# Mutations in a Helical Minibinder Against CheD

The target is the probable chemoreceptor glutamine deamidase CheD from Rhodobacterales.

Target sequence: MNSALTPVMRPGHTTPVIQGEHRVSADPDCVLSTLLGSCVTTCLHDPVAKIGGMNHFLVATGAAEESRNQRYGLYAMEVLINALLKLGGSKNRLQAKLFGGAMMSGKMARIGQANSEFALGFLRTEGINVISSSLGGSRARRVKFVPTTGQASLLFVEDMIETPKPLLPVDALRNDVTLF

Starting binder sequence: MTQEEYVEKLLRLMLNGNGVSEDEVIEVLKKYEELQDKMVSELLKIDPNDIEKYEEVIKKYKKLL

A model of the two together, with the target as the first chain:
């Protein structure tokens, strides 16, 4: 089975980052990977220190008390940023990539939107530049991130599904994507 | 599916995606979303200033992946 990842991700030590976690690394062989429904991942990179990290961001929604949700989001962001500072990073050099926030079924749709809005608002307030993002929609995402280079790859989970039968020639050409 | 099967399929999706059928993806994603919903529901019950309890809930749900 060929890799469906972007063509330049190094083979190395892929580490999963699950909900509520964060990870930072200065190891050039480190690849962080996560699966996102309504949650948001923040990928931060310091291009001078050549370090980075990822969180798997959980902002609780559904209650009328908006301030409660911000506290947990603030904590998750502060822990990620502080870990990067301890590793030798500088806040004013951090660049961000944001992924996730899908409007999944049921009440998780509102959670996805709220997570996206919080993350964008937080980074804007902190002066951290968001250099790319893929937020919202209705599909789950798999994200891989290389902390030392800031490279990220995104796959929607449906694009990873094996096709068990041959399709018509036109459909076969549709499935001939630049995945490898 | 069993909890072991769920964890295996979820990690396969997170790390490489090989060998997971459409039905398995749908089933895994449904369970993944249910666990996230439960986790969020528990977090909403905690005093927002109680970071220790917040981390306890995070740790509890790490064991499910």
């Amino acid at each position: 089975m060929n890799s469906a990842l972007t063509p330049v991700m190094r083979p190395g030590h892929t580490t999963p980052v699950i909900q509520g976690e964060h990870r930072v690394s200065a190891d050039p062989d480190c690849v962080l990977s996560t699966l996102l429904g309504s949650c948001v991942t923040t990928c931060l990179h310091d291009p001078v220190a050549k370090i980075g990290g990822m969180n798997h961001f959980l902002v609780a929604t559904g209650a009328a008390e908006e301030s409660r949700n911000q506290r947990y989001g603030l904590y998750a962001m502060e822990v990620l940023i502080n870990a990067l500072l301890k590793l030798g990073g500088s806040k004013n050099r951090l660049q961000a990539k944001l992924f996730g926030g899908a409007m999944m079924s049921g009440k998780m749709a509102r959670i996805g939107q709220a997570n996206s809005e919080f993350a964008l608002g937080f980074l804007r307030t902190e002066g951290i530049n968001v250099i790319s993002s893929s937020l919202g929609g209705s599909r789950a995402r798999r994200v891989k991130f290389v902390p030392t280079t800031g490279q990220a790859s995104l796959l929607f989970v449906e694009d990873m599904i094996e096709t068990p039968k041959p399709l018509l020639p036109v459909d076969a050409l549709r499935n001939d994507v630049t995945l490898f | 599916m069993t909890q072991e099967e769920y964890v295996e399929k979820l990690l396969r999706l997170m790390l490489n995606g090989n060998g997971v059928s459409e039905d398995e993806v749908i089933e895994v994603l449904k369970k993944y979303e249910e666990l996230q919903d439960k986790m969020v529901s528990e977090l909403l019950k905690i005093d927002p200033n109680d970071i220790e309890k917040y981390e306890e809930v995070i740790k509890k749900y790490k064991k499910l992946l």

Every structure and binding outcome described here was computed by a structure prediction model; none was measured in the laboratory.

## Q36E

When introduced into this binder, Q36E is predicted to improve binding to the target. Residue 36 lies on the binder's second helix. As glutamine it sits near Q19, S38, C39, H56 and M108 of the target but makes little of any of them. As glutamate it hydrogen-bonds to both the side chain and the backbone of target S38, and it packs against S38 and M108. The likely reason is that a charged, strongly polar group suits the polar serine better than the neutral amide does. The mutation is kept, and the mutant becomes the parent sequence.

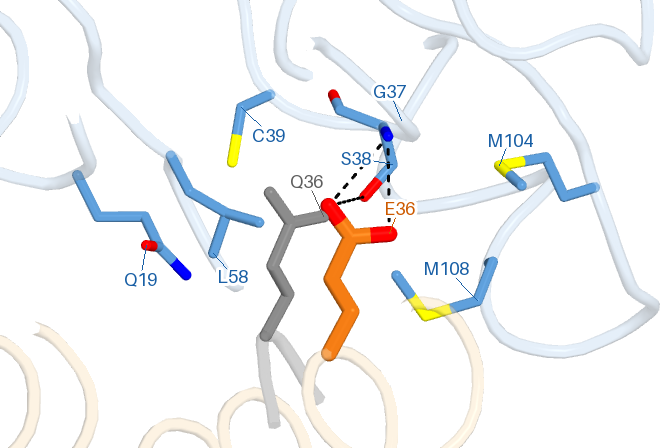
Q36E beside target residues S38, C39 and M108, with the old side chain in gray, the new one in orange and the target's residues in blue. Here and below, any dashes link polar atoms that lie close in one sampled model; the description keeps to bonds found in a majority of the models.

## E36I

Predicted binding strength for the E36I mutant is far lower than for the parent sequence. The same position now carries a greasy, branched side chain. Isoleucine packs on target residues Q19, C39, L58 and M108, so it touches more of the surface than glutamate did, yet both hydrogen bonds to S38 are gone. Elsewhere, binder L13 loses its backbone hydrogen bond to target R142, and binder Y32 no longer packs on target L35. A plausible reading is that added hydrophobic contact does not repay the lost polar pairing with S38. The parent sequence keeps E36.

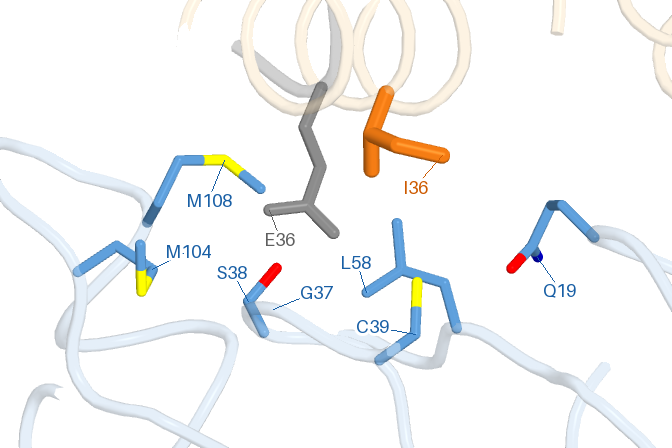
E36I beside target residues Q19, S38, C39, L58 and M108.

## L15D, N16Q and E33G

The binder with L15D, N16Q and E33G is predicted to underperform the parent sequence by a wide margin. In the parent, L15 on the first helix packs on target T14, and its backbone hydrogen-bonds to R142 and K144. N16, in the loop that follows, only comes close to R142, while E33 on the second helix packs on M104. The model cannot place the triple mutant on the target with confidence, so there are no new contacts to read. Aspartate is smaller than leucine and charged, which probably costs the packing on T14, but the three mutations arrive together and none can be blamed alone. The parent sequence stands.

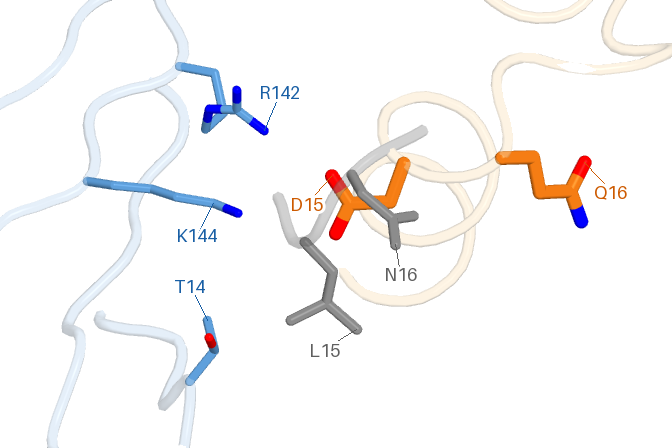
L15D and N16Q laid onto the parent's pose, near target residues T14, R142 and K144.

## M14I and L65F

When introduced into this binder, M14I and L65F together are predicted to improve binding to the target. Residue 14 is on the first helix. Methionine there packs on target I18 and L35; isoleucine packs on P16, S33, T34 and L35, and the backbone hydrogen bond to S33 survives the change. Residue 65 is the binder's last, where leucine merely grazes I18 and Q19 and phenylalanine packs on Q19. Both replacements remain hydrophobic and both appear to settle more firmly on the target, but their shares in the gain cannot be separated. Both are carried forward.

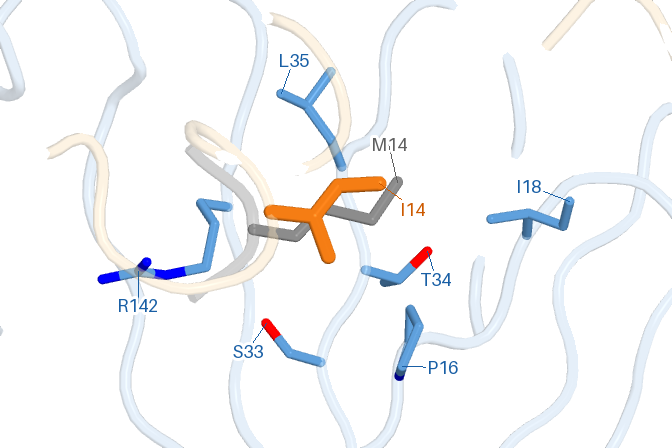
M14I beside target residues P16, S33, T34 and L35.

## S21Y and F65Y

Predicted binding strength for the mutant with S21Y and F65Y is far lower than for the parent sequence. S21, in the loop before the second helix, has no lasting contact with the target, and F65 packs on target Q19. The mutant has no reliably predicted pose. F65Y only adds a hydroxyl to an aromatic ring, and S21Y puts a bulky ring where a small side chain was. Neither the parent's contacts nor the chemistry explains so large a loss, and the two mutations are not tested apart. Neither is kept.

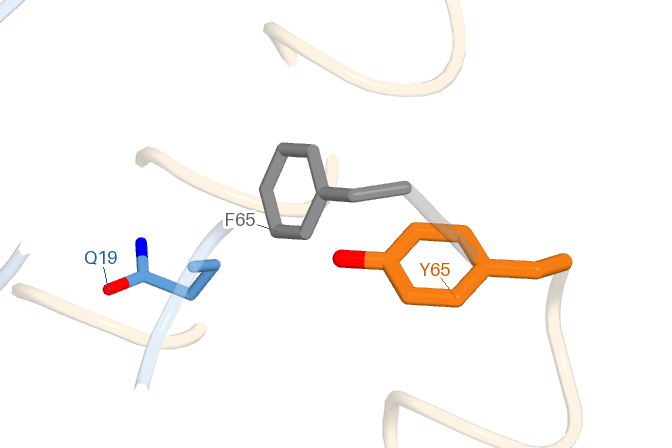
F65Y laid onto the parent's pose, near target residue Q19.

## E22K, D37E and F65Q

The binder with E22K, D37E and F65Q is predicted to outbind the parent sequence. Residues 22 and 37 are both on the second helix. At 22, lysine packs on target I161 just as glutamate did. At 37, aspartate's salt bridge with target K107 gives way to glutamate packing on M108. At 65, phenylalanine's packing on Q19 is replaced by a hydrogen bond to that same residue. Binder Y32 and E36 also gain hydrogen bonds to Q19, while some packing by the first helix on target T34 and L35 is lost. The improvement may come from the fuller polar pairing around Q19, a residue that can itself form hydrogen bonds, though the three mutations cannot be ranked. All three enter the parent sequence.

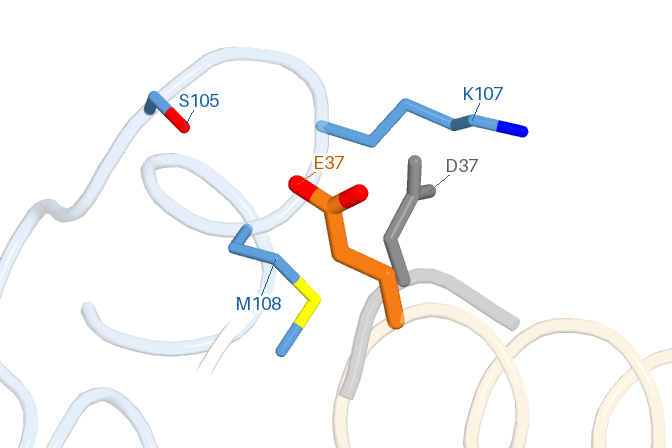
D37E beside target residues S105, K107 and M108.

## Y32F

When introduced into this binder, Y32F is predicted to have almost no effect on binding to the target. Tyrosine 32, on the second helix, packs on target Q19 and L35 and hydrogen-bonds to the side chain of Q19 and the backbone of L35. Phenylalanine lacks the hydroxyl and keeps only the packing on L35. Since the outcome hardly moves, the aromatic ring probably matters more here than the hydrogen bonds. The parent sequence keeps its tyrosine.

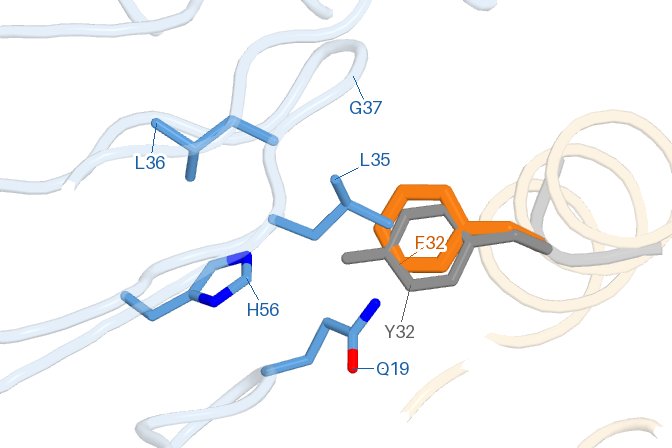
Y32F beside target residues Q19 and L35.

## N18K and M39Q

Predicted binding strength for the mutant with N18K and M39Q is far lower than for the parent sequence. N18 sits in the loop after the first helix and has no steady partner on the target. M39, on the second helix, packs on target Q19 and L58. With both mutations in place, no trustworthy pose emerges. The loss of a hydrophobic side chain facing L58 is the more obvious suspect, but this pair alone does not settle it. Neither mutation is kept.

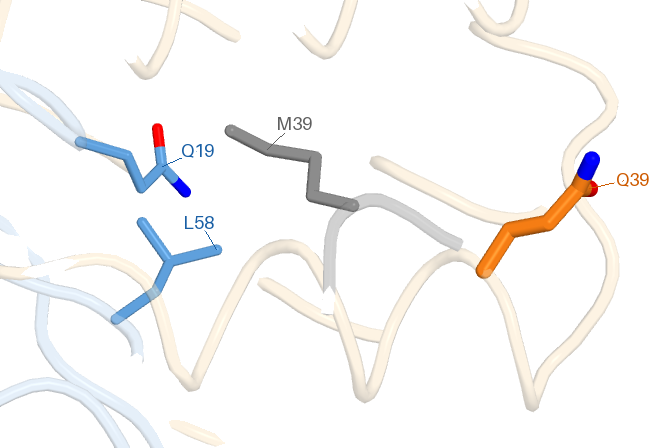
M39Q laid onto the parent's pose, near target residues Q19 and L58.

## L35K, M39Q and Q65F

The binder with L35K, M39Q and Q65F is predicted to underperform the parent sequence by a wide margin. Binder residue 35, on the second helix, has no steady target contact as leucine or as lysine. Q39 exchanges packing on target Q19 and L58 for a hydrogen bond to Q19. F65 leaves Q19 altogether and packs on target F118 and G121, as the whole binder shifts. In the new pose, L11 and I14 lose their packing on target P16, and L13 loses its backbone hydrogen bond to R142. One hydrogen bond seems poor payment for the packing on L58, although the combined mutations and the shift blur the cause. The parent sequence is unchanged.

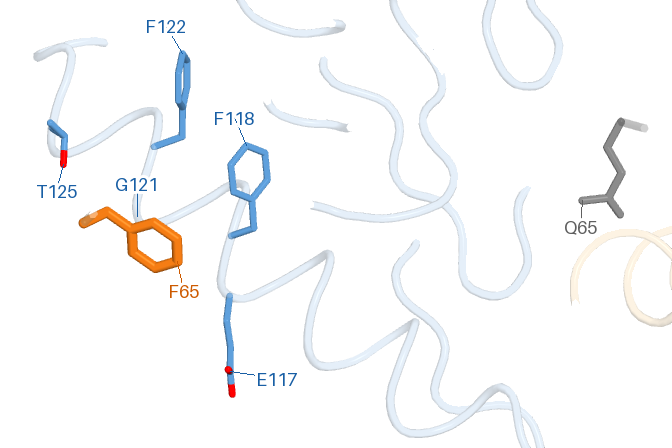
Q65F in the mutant's pose, with the parent binder laid onto it, near target residues F118 and G121.

## I14Y, M39Y and P48H

When introduced into this binder, I14Y, M39Y and P48H together are predicted to impair binding to the target severely. In the parent, I14 packs on target P16, S33 and L35, M39 on Q19 and L58, and P48, in the loop between the second and third helices, on N69. The mutant yields no dependable pose. Tyrosine is much larger than isoleucine and bulkier than methionine, so crowding at 14 or 39 is possible, but the individual effects remain hidden. None of the three is kept.

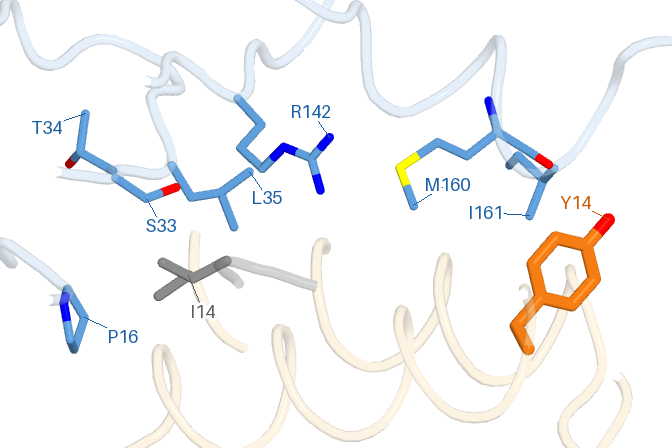
I14Y laid onto the parent's pose, near target residues P16, S33 and L35.

## E33K

Predicted binding strength for the E33K mutant is about level with the parent sequence. Glutamate 33 packs on target M104. Lysine reverses the charge, still packs on M104, reaches S105 as well, and hydrogen-bonds to the backbone of M104. Against that, binder Y32 and E36 lose their hydrogen bonds to Q19. These gains and losses may roughly cancel. The parent sequence keeps E33.

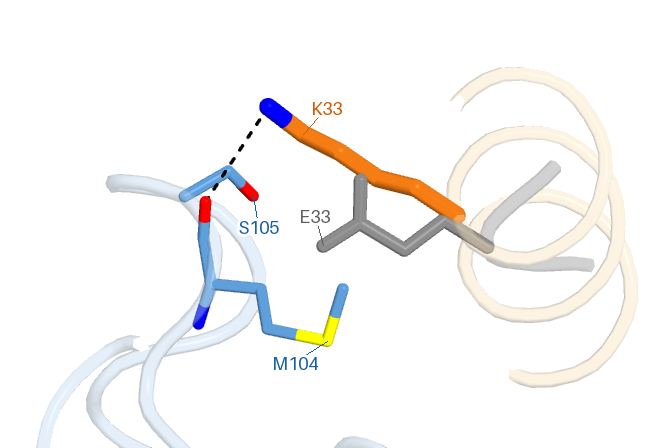
E33K beside target residues M104 and S105.

## L13Y, I46Y and P48I

The binder with L13Y, I46Y and P48I is predicted to underperform the parent sequence by a wide margin. On the first helix, Y13 still packs on target M160 but loses the backbone hydrogen bond to R142. In the loop after the second helix, residue 46 only brushes Y72, before and after. I48 packs on G62, N69 and R71, where proline touched N69 alone. The binder also shifts: I14 loses its packing on P16, and E36 its hydrogen bond to Q19. The extra contact at 48 evidently does not offset the rest, though no single mutation can be held responsible. The parent sequence stands.

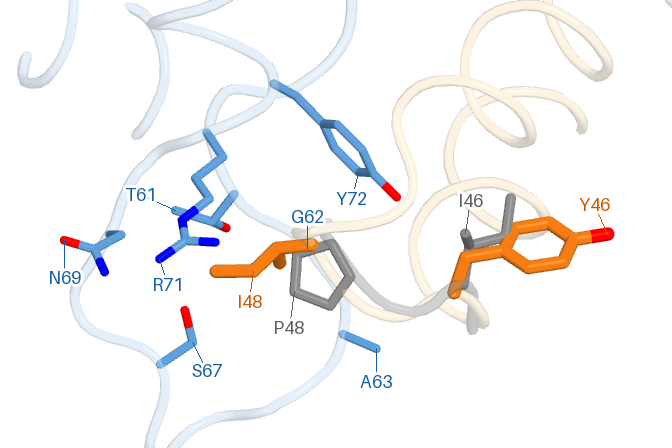
P48I and I46Y beside target residues G62, N69, R71 and Y72.

## L15S, K22R and V25L

When introduced into this binder, L15S, K22R and V25L together are predicted to impair binding to the target. S15 keeps the backbone hydrogen bond to target K144 but drops leucine's packing on T14 and P16. On the second helix, R22 packs on I161 as lysine did, and L25 touches V157 as well as I161. Because the contacts at 22 and 25 are held or extended, the small, polar serine is the likeliest weak point, an inference the combination cannot prove. None is kept.

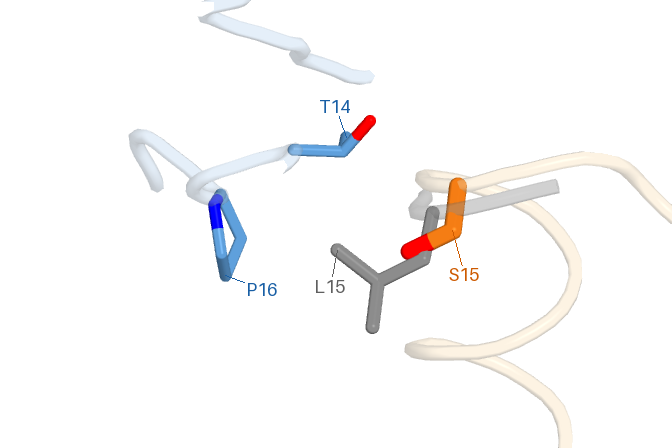
L15S beside target residues T14 and P16.

## M39Q

Predicted binding strength for the M39Q mutant is far lower than for the parent sequence. This is the mutation on its own, so the loss belongs to it. Methionine packs on target Q19 and L58; with glutamine, the model finds no pose it can trust. The probable reason is that a polar amide is a poor match for the hydrophobic L58. M39 stays.

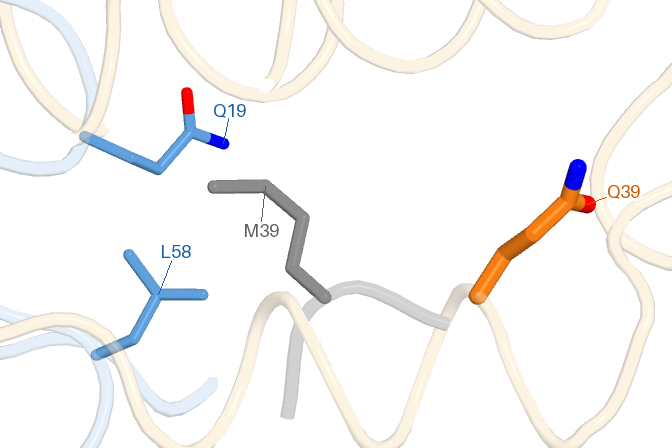
M39Q alone, laid onto the parent's pose, near target residues Q19 and L58.

## M39Q and Q65F

The binder with M39Q and Q65F is predicted to underperform the parent sequence by a wide margin. Phenylalanine at 65 replaces a side chain that hydrogen-bonds to target Q19, and again no confident placement results. M39Q is enough to account for the loss, and the aromatic ring does not rescue it. The parent sequence is retained.

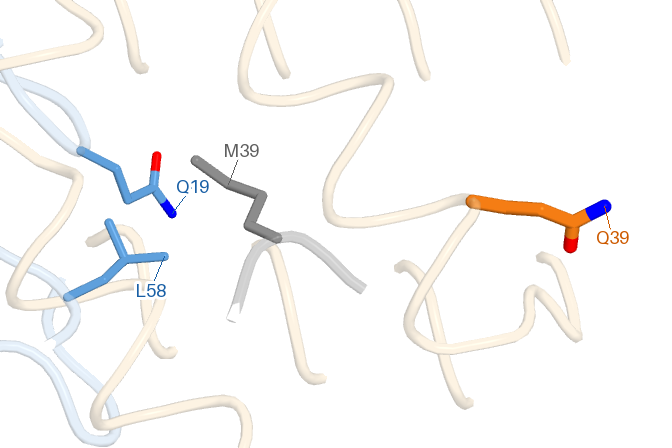
M39Q, from the mutant that also carries Q65F, laid onto the parent's pose near target residues Q19 and L58.

## M39Q and K59E

When introduced into this binder, M39Q and K59E together are predicted to impair binding to the target severely. K59, on the third helix, has no steady target contact, and the mutant's pose is unreliable. M39Q alone would explain this outcome, so the effect of reversing the charge at 59 stays unknown. Neither mutation is kept.

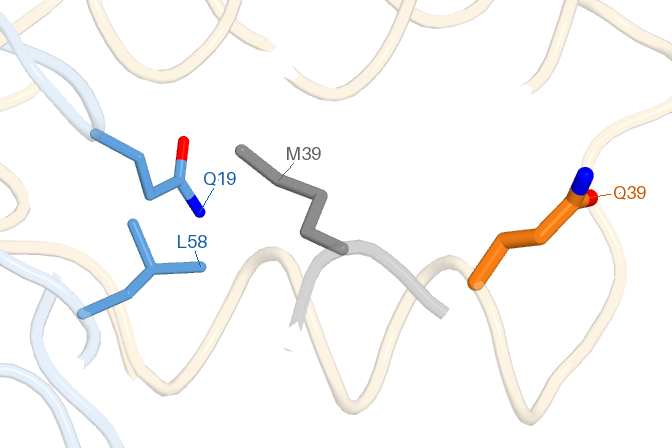
M39Q, from the mutant that also carries K59E, laid onto the parent's pose near target residues Q19 and L58.

## The best design

The best design is the parent sequence that emerged with E22K, D37E and F65Q. Relative to the starting binder it carries M14I, E22K, Q36E, D37E and L65Q, and it is predicted to bind far better.

Final binder sequence: MTQEEYVEKLLRLILNGNGVSKDEVIEVLKKYEELEEKMVSELLKIDPNDIEKYEEVIKKYKKLQ

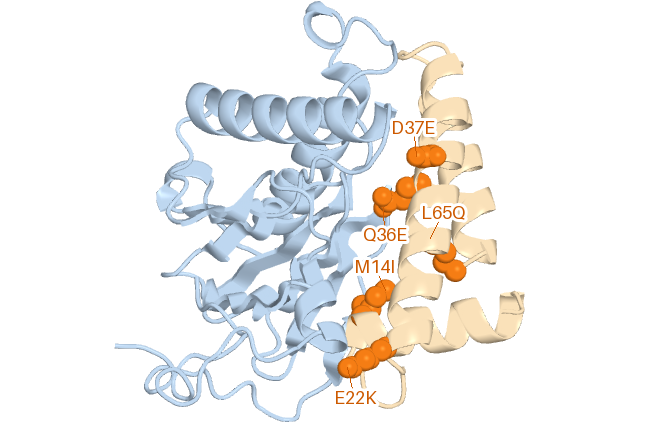
The whole final complex, with the target in pale blue, the binder in pale orange and the side chains that differ from the start as orange spheres.

## What this target wants from a binder

The predictions favor a binder whose first two helices meet the target with hydrophobic side chains, set around a few well-placed polar ones. Position 39 is the clearest case: it wants methionine against target L58 and Q19, and glutamine is costly there even alone. Position 36 wants the opposite, a glutamate able to hydrogen-bond with S38 or Q19; neutral glutamine is weaker and isoleucine far weaker.

On the first helix, position 14 appears to suit isoleucine, and position 15 leucine, facing the stretch from T14 to L35. Polar replacements at 15 and tyrosine at 14 appear only in losing combinations, so the case against them is suggestive. Position 32 needs an aromatic ring, with or without its hydroxyl, and position 33 accepts either charge beside M104.

Position 65 is less settled. Glutamine, hydrogen-bonded to Q19, belongs to the best design, but it arrived with other mutations. On the third helix, K62 forms a salt bridge with target E21 and Y54 and E55 engage Y75; these contacts look worth preserving, though no mutation tests them. Above all, the predictions advise against trading the packing at 39 for polarity, or the polar pairing at 36 for grease.